Target, a DUF4783 domain-containing protein from a Saprospiraceae bacterium: MKTLLLSFVVVTSLAVDQNMESIYQAMSSGQVDQLLAQMDDQIELHVLDHQTIYDKSLVRNHLQKFFQDHKPKSCQPIHKGANKSDETSFTIAKLTTEDGEYRVFFYFKQQGDKFLIQEMRIDQD

Starting design, a 65-residue minibinder: NEKYNLEILVGSDEENYIFLVRLSKKSNPFKILYDKLIFYSKKESKLTQDEYYEELKEDVLKRLQ

Predicted complex (target, then binder):
């Protein structure tokens, strides 16, 4: 008889191998400069009911304001996916703050040997 | 179709198959014409993940013709 235990091991190792932990750590601690370092120059940011920001030079202040108004406690991934060539991916995470929970969407695109954030959206959970 | 970029990102969690469907023109890849996040329940699914992928791809391609 064959066991199902081998399937569980494969799933857990894939989750650990992804280089998303620095982004989730930056979200959970409100480290805006760490997020900016992972952003493409062509970035789209949408925070709650505000208009979408397309200019990376404006992103710092908008994220700083969000983290000041909603002090983060933790950020945990919920969903992820990628295209078949692995050139783009997305993640959805739950951001827990002192005043509530938010859903954060990230869209990544490969730029050379790095994956950079091209789109970020924060919505009420 | 050489006029369009169709991108379908595929994922799953314990409960769902997850698809992000994105469409743009090759002449202007930064303007997203269609952008949809789609969930299918694994418990209620009648198709495999690959079958859902192909069905979504075909549905979008038919709409472009």

The site is a face of the target formed largely by β-strands. It includes the aromatic residues His79, Phe90, Phe105 and Tyr107, a loop bearing Asn83 and Lys84, and the charged residues Glu119 and Arg121. The binder presents three strands and a helix, with its first strand running alongside target Ala82.

All structures and binding outcomes here come from computational prediction, and none has been measured by experiment. Each variant is made from, and compared with, the best design so far, called the incumbent. Changes are always made in the binder.

## Variant 1: positions 18 and 39

Methionine in place of Ile18 is combined with asparagine in place of Phe39. The original residues, on the second and third strands, both pack against target His79. Predicted affinity falls, and the starting design remains the incumbent. No reliable bound arrangement emerges. A flexible chain and a small polar amide may cover the histidine ring less well, but the two effects cannot be separated.

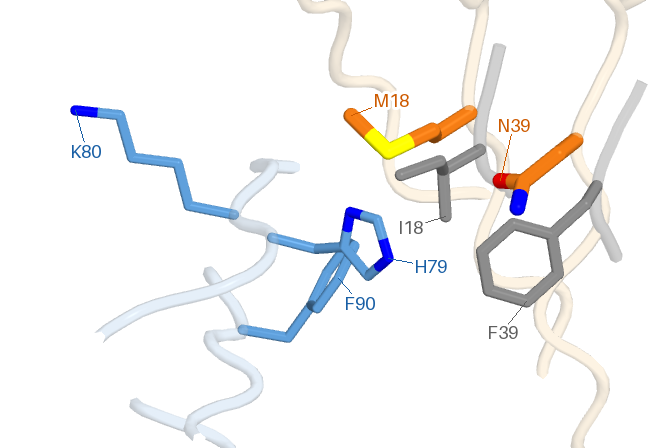
Methionine in place of Ile18 and asparagine in place of Phe39, with old side chains in gray, new ones in orange, and target His79, Lys80 and Phe90 in blue. Here and below, any dashes link polar atoms that lie close in one sampled model; the text goes by what most predictions agree on, which may be fewer bonds.

## Variant 2: position 35

This variant has glutamate in place of Asp35, a third-strand residue that lies near the like-charged target Glu119. The change is predicted to improve binding and is carried forward. Glu35 is still near Glu119 but now forms a salt bridge with target Arg121. The extra methylene probably gives the carboxylate the reach it needs, outweighing a new proximity between binder Arg22 and the similarly positive Arg121.

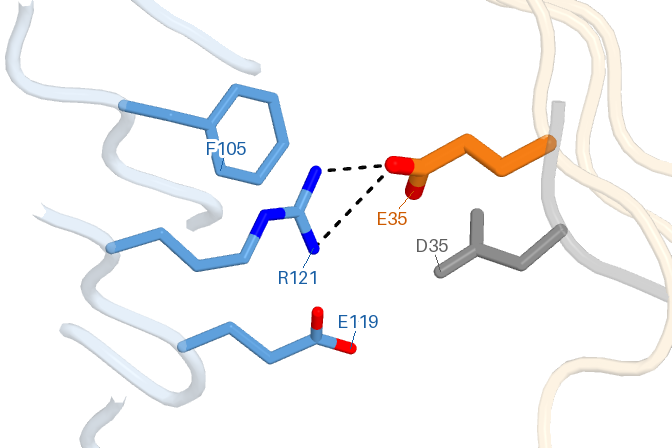
Glutamate in place of Asp35, with target Phe105, Glu119 and Arg121.

## Variant 3: position 11

The first strand receives proline in place of Gly11, which only grazes target Lys80 and Gly81. Predicted affinity falls sharply, and the change is discarded. The complex cannot be modelled with confidence. Proline lacks an amide hydrogen and restricts the backbone, so it may distort the strand just where neighbouring Val10 hydrogen-bonds to the target.

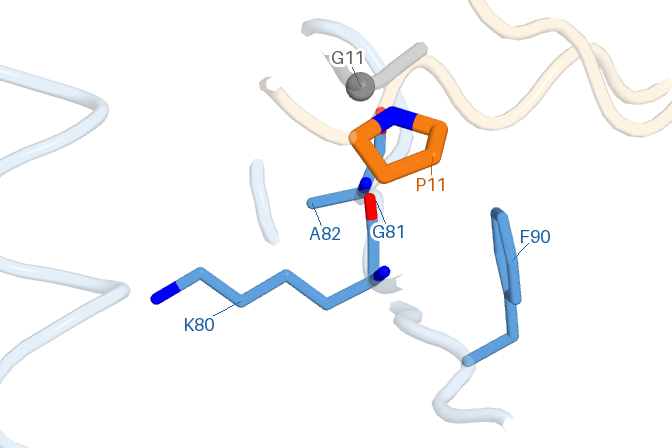
Proline in place of Gly11, overlaid on the earlier design's pose, with target Lys80, Gly81, Ala82 and Phe90.

## Variant 4: positions 20 and 50

Phenylalanine in place of Leu20 accompanies glutamate in place of Asp50. Leu20, on the second strand, rests on target Phe90 and Phe105, while Asp50, in the helix, forms a salt bridge with target Lys84. Together they are predicted to impair binding severely, and neither is kept.

Glu50 preserves the salt bridge, and Phe20 adds target Tyr107 to its partners. Binder Glu7 gains packing on Tyr107 and binder Leu37 on target Ile92, but Glu7 loses its hydrogen bond to target Asn83, and binder Arg22 no longer packs on Tyr107. The larger ring may displace its neighbours, although a contribution from Glu50 cannot be excluded.

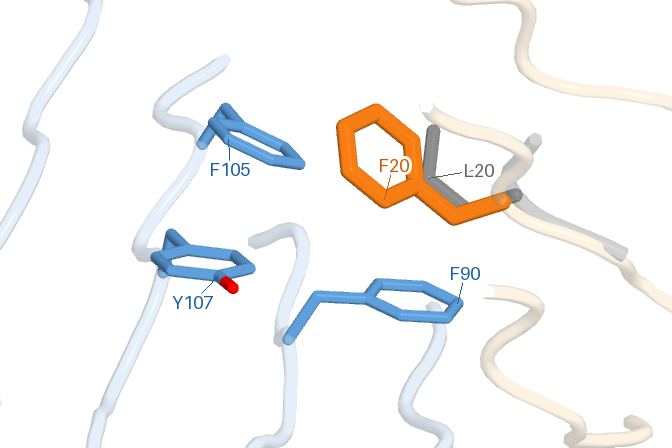
Phenylalanine in place of Leu20, with target Phe90, Phe105 and Tyr107.

## Variant 5: positions 9 and 18

Here the changes are isoleucine in place of Leu9 and valine in place of Ile18. Leu9, on the first strand, nestles among target Ala82, Asn83, Thr88, Ser89, Phe90 and Tyr107, and Ile18 lies against target His79. A large fall in predicted affinity leaves the incumbent standing. The binder's placement becomes uncertain. Isoleucine branches closer to the backbone than leucine and may fit that hollow poorly, while valine may fall short of His79. Either could be responsible.

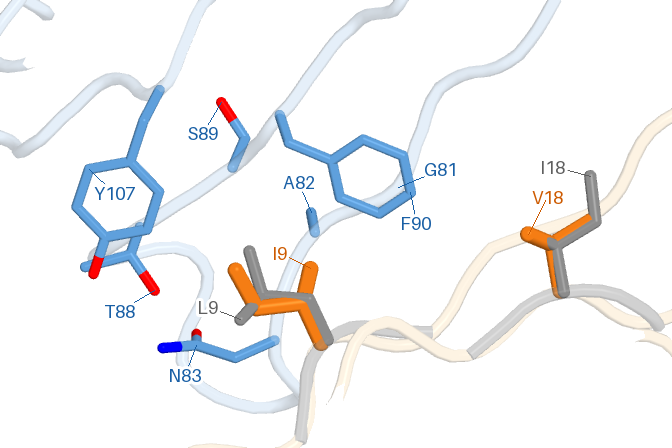
Isoleucine in place of Leu9 and valine in place of Ile18, with target residues including Ala82, Asn83, Thr88, Phe90 and Tyr107.

## Variant 6: position 10

The change is methionine in place of Val10, whose backbone hydrogen-bonds to that of target Ala82. Predicted affinity is essentially unchanged, so valine stays. Met10 keeps the bond and adds packing against target Lys84. That contact seems to be worth little, perhaps because both side chains are flexible.

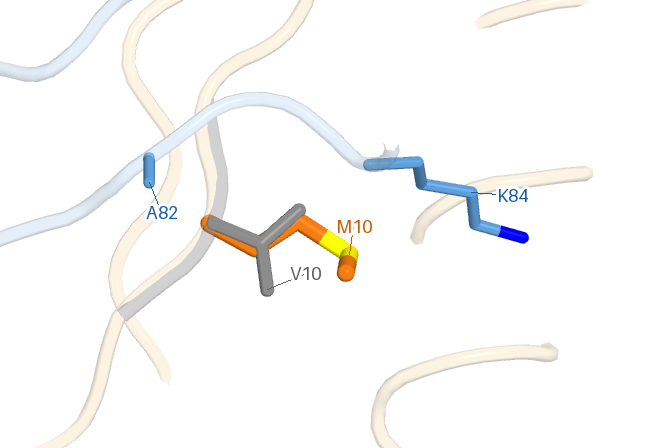
Methionine in place of Val10, with target Ala82 and Lys84.

## Variant 7: positions 2 and 7

This variant carries aspartate in place of Glu2 and aspartate in place of Glu7. Glu2 sits in a loop without lasting target contact. Glu7, on the first strand, hydrogen-bonds to target Asn83, Thr88 and Tyr107 and packs on Thr88. Predicted affinity rises, and both changes enter the incumbent.

Asp7 retains the hydrogen bonds and here packs against Asn83, while Asp2 stays clear of the target. A shorter side chain may hold the carboxylate in position with less loss of freedom. This makes position 7 the likelier source of the gain, though it is not tested alone.

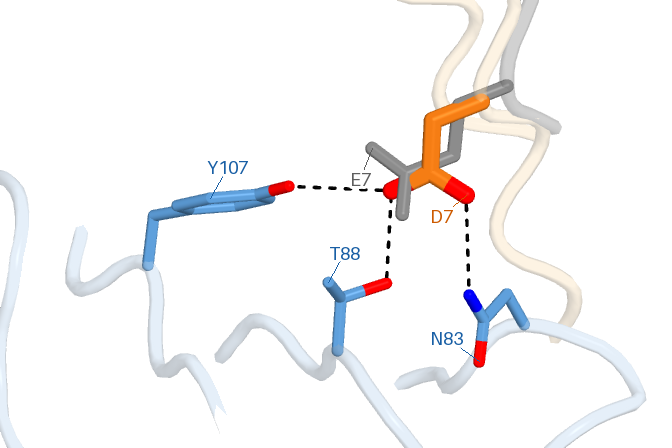
Aspartate in place of Glu7, with target Asn83, Thr88 and Tyr107.

## Variant 8: position 39

The third strand takes leucine in place of Phe39, which packs on target His79. This is predicted to improve binding, and the variant becomes the incumbent. Leu39 maintains the His79 contact, and binder Leu37 now reaches target Ile92. A smaller residue that is still hydrophobic may let the strand settle closer. The asparagine in variant 1, also smaller, lacks that nonpolar character.

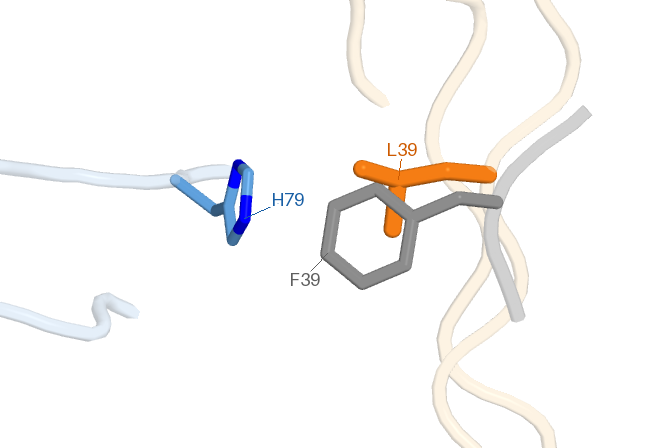
Leucine in place of Phe39, with target His79.

## Variant 9: position 7

Arginine is introduced in place of Asp7, the hydrogen-bond partner of target Asn83, Thr88 and Tyr107. Predicted affinity falls steeply, and aspartate is retained. No dependable binding mode is found. Arginine is long, positive and a hydrogen-bond donor, so it is probably a poor match for groups arranged around a compact acceptor.

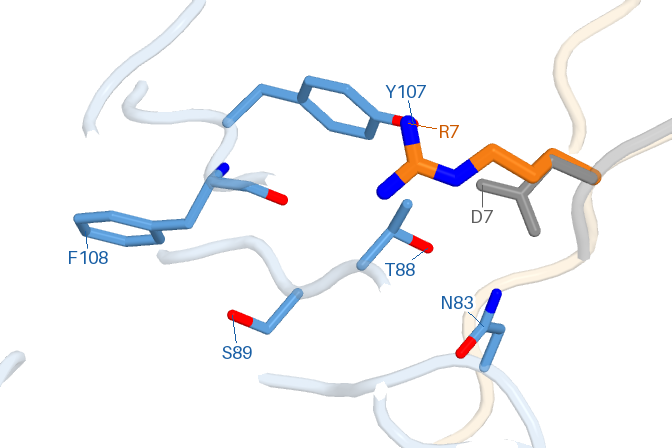
Arginine in place of Asp7, overlaid on the earlier design's pose, with target residues including Asn83, Thr88 and Tyr107.

## Variant 10: position 41

This variant has glutamate in place of Ser41, a third-strand residue with no persistent target contact. Predicted binding stays about level, and the change is not adopted. Glu41 also finds no target partner, which probably explains why the added charge matters so little.

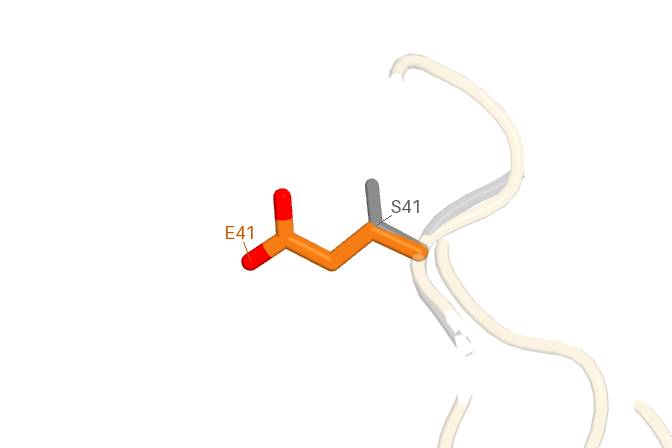
Glutamate in place of Ser41, with no target residue near enough to be drawn.

## Variant 11: positions 10 and 12

Serine in place of Val10 is paired with glutamate in place of Ser12, both on the first strand. Val10 makes the backbone bond to target Ala82, and Ser12 brushes target Lys80. Predicted affinity hardly moves, so the incumbent holds. Ser10 keeps the bond, which needs no particular side chain. Glu12 remains at the fringe of Lys80 and forms no salt bridge despite their opposite charges.

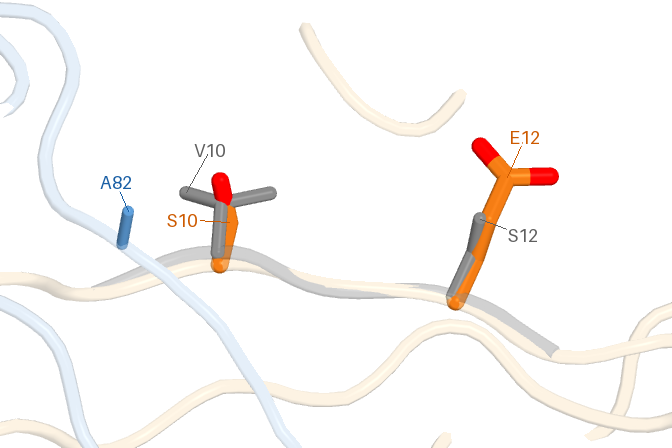
Serine in place of Val10 and glutamate in place of Ser12, with target Ala82.

## Variant 12: position 7

The change is leucine in place of Asp7, which hydrogen-bonds to target Asn83, Thr88 and Tyr107. It is predicted to impair binding greatly and is dropped. The model gives no trustworthy complex. Leucine resembles aspartate in shape, but its side chain cannot form hydrogen bonds. Taken with the glutamate and arginine results, this suggests that the site calls for an acceptor such as a carboxylate.

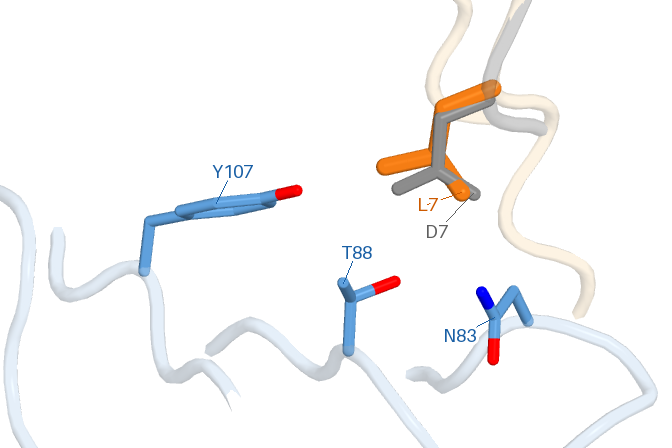
Leucine in place of Asp7, overlaid on the earlier design's pose, with target Asn83, Thr88 and Tyr107.

## Variant 13: position 22

The second strand receives alanine in place of Arg22, which packs on target Tyr107, forms a salt bridge with target Glu119 and lies near target Arg121. Predicted affinity falls, and arginine stays.

Ala22 still touches Tyr107, but both charge interactions vanish. Binder Leu20 gains contact with Tyr107, and binder Ile32 packs on Glu119 and makes a backbone hydrogen bond to target Glu44, while binder Leu39 leaves target His79. The lost salt bridge and His79 packing apparently outweigh the new contacts and any relief from repulsion.

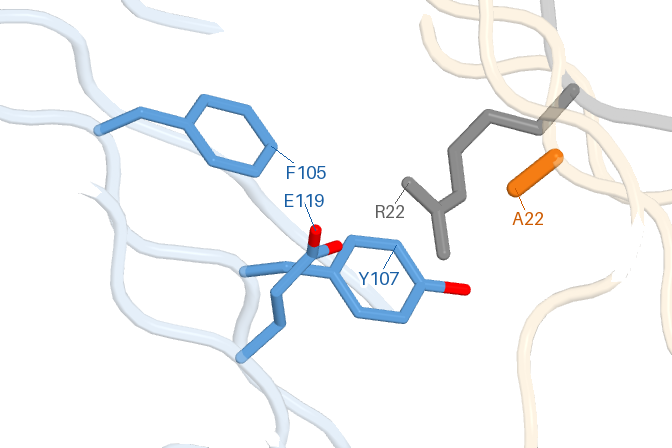
Alanine in place of Arg22, with target Phe105, Tyr107 and Glu119.

## Variant 14: positions 8 and 30

Alanine in place of Ile8 comes with leucine in place of Phe30. In the incumbent, first-strand Ile8 only skims target Ala82, Asn83 and Lys84, and the loop residue Phe30 lightly touches target Gln42, Glu44 and Gln118. The pair causes a large fall in predicted affinity and is set aside.

Ala8 keeps the same marginal contacts and Leu30 packs on Gln118, so the contacts do not explain the loss. One or both original residues may support the binder's own fold.

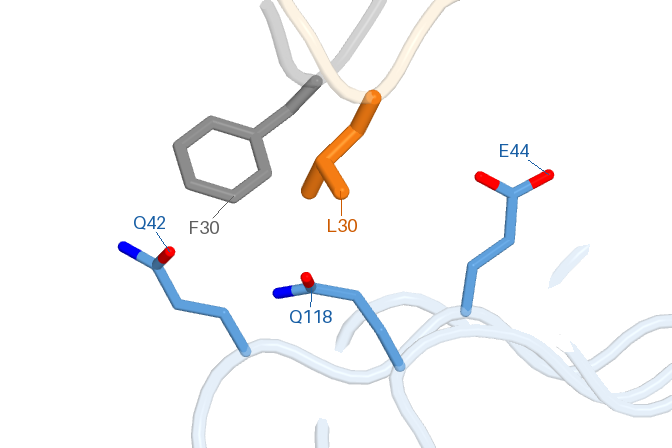
Leucine in place of Phe30, with target Gln42, Glu44 and Gln118.

## Variant 15: positions 12 and 20

This variant combines threonine in place of Ser12 with arginine in place of Leu20. Ser12 is in glancing contact with target Lys80, and Leu20 packs on target Phe90 and Phe105. Predicted affinity falls heavily, and neither change is carried forward. The bound position is no longer well defined. Because position 12 accommodates glutamate in variant 11, suspicion rests on Arg20, which would force a bulky charged group into an aromatic patch. The pairing leaves this unproven.

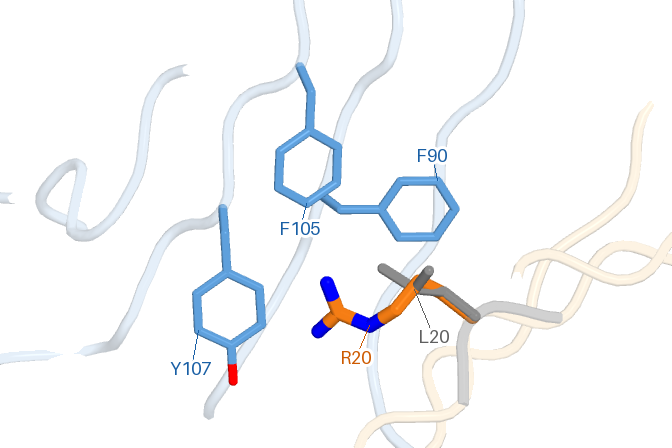
Arginine in place of Leu20, overlaid on the earlier design's pose, with target Phe90, Phe105 and Tyr107.

## Variant 16: position 10

The first strand takes phenylalanine in place of Val10, the backbone partner of target Ala82. No appreciable change in binding is predicted, and the incumbent is kept. Phe10 preserves the backbone bond and packs on target Asn83 and Lys84, while binder Asp50 loses its salt bridge to Lys84. These effects may offset each other. As with methionine and serine, the backbone seems to matter more than the side chain.

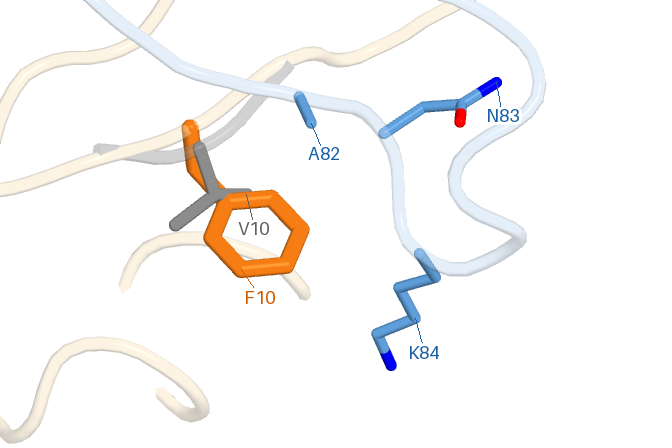
Phenylalanine in place of Val10, with target Ala82, Asn83 and Lys84.

## Final design

The best design overall is variant 8: NDKYNLDILVGSDEENYIFLVRLSKKSNPFKILYEKLILYSKKESKLTQDEYYEELKEDVLKRLQ

It carries aspartate in place of both Glu2 and Glu7, glutamate in place of Asp35 and leucine in place of Phe39. Its interface is modelled with confidence, and it is predicted to bind far better than the starting design.

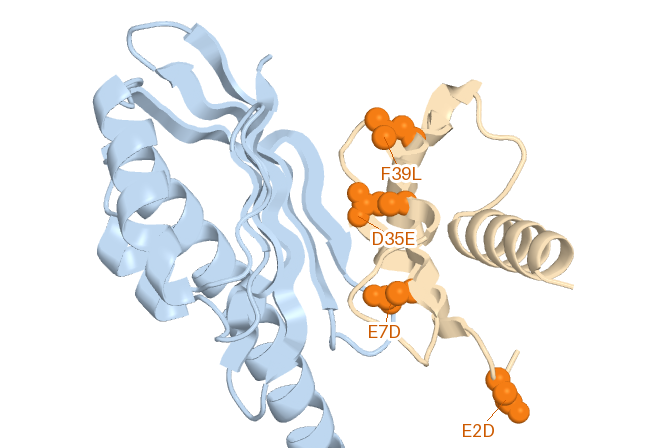
The whole final complex, with the target in pale blue, the binder in pale orange and side chains that differ from the start as orange spheres.

## What the target asks of a binder

The predictions favor a first strand that pairs with the backbone of target Ala82 through position 10, where side chains from serine to phenylalanine are tolerated. They also favor a carboxylate at binder position 7, probably aspartate, facing target Asn83, Thr88 and Tyr107.

Medium-sized aliphatic residues suit the target's aromatic surface: binder Leu9 against Phe90 and Tyr107, Leu20 on Phe90 and Phe105, Leu37 on Phe90 and Ile92, and Ile18 and Leu39 on His79. Of these, only Leu39 is supported by a single change. Charges are best matched with enough reach, as binder Arg22 is to target Glu119 and binder Glu35 to target Arg121. Binder Asp50 and Tyr53 meet target Lys84, although their individual value is unknown.

The predictions argue against arginine or leucine at position 7, proline at 11 and alanine at 22. Paired changes also suggest caution with bulk or charge at 20, reshaping 9 or 18, a polar residue at 39, and trimming 8 or 30. Added charge at 12 or 41, or added bulk at 10, brings no predicted benefit.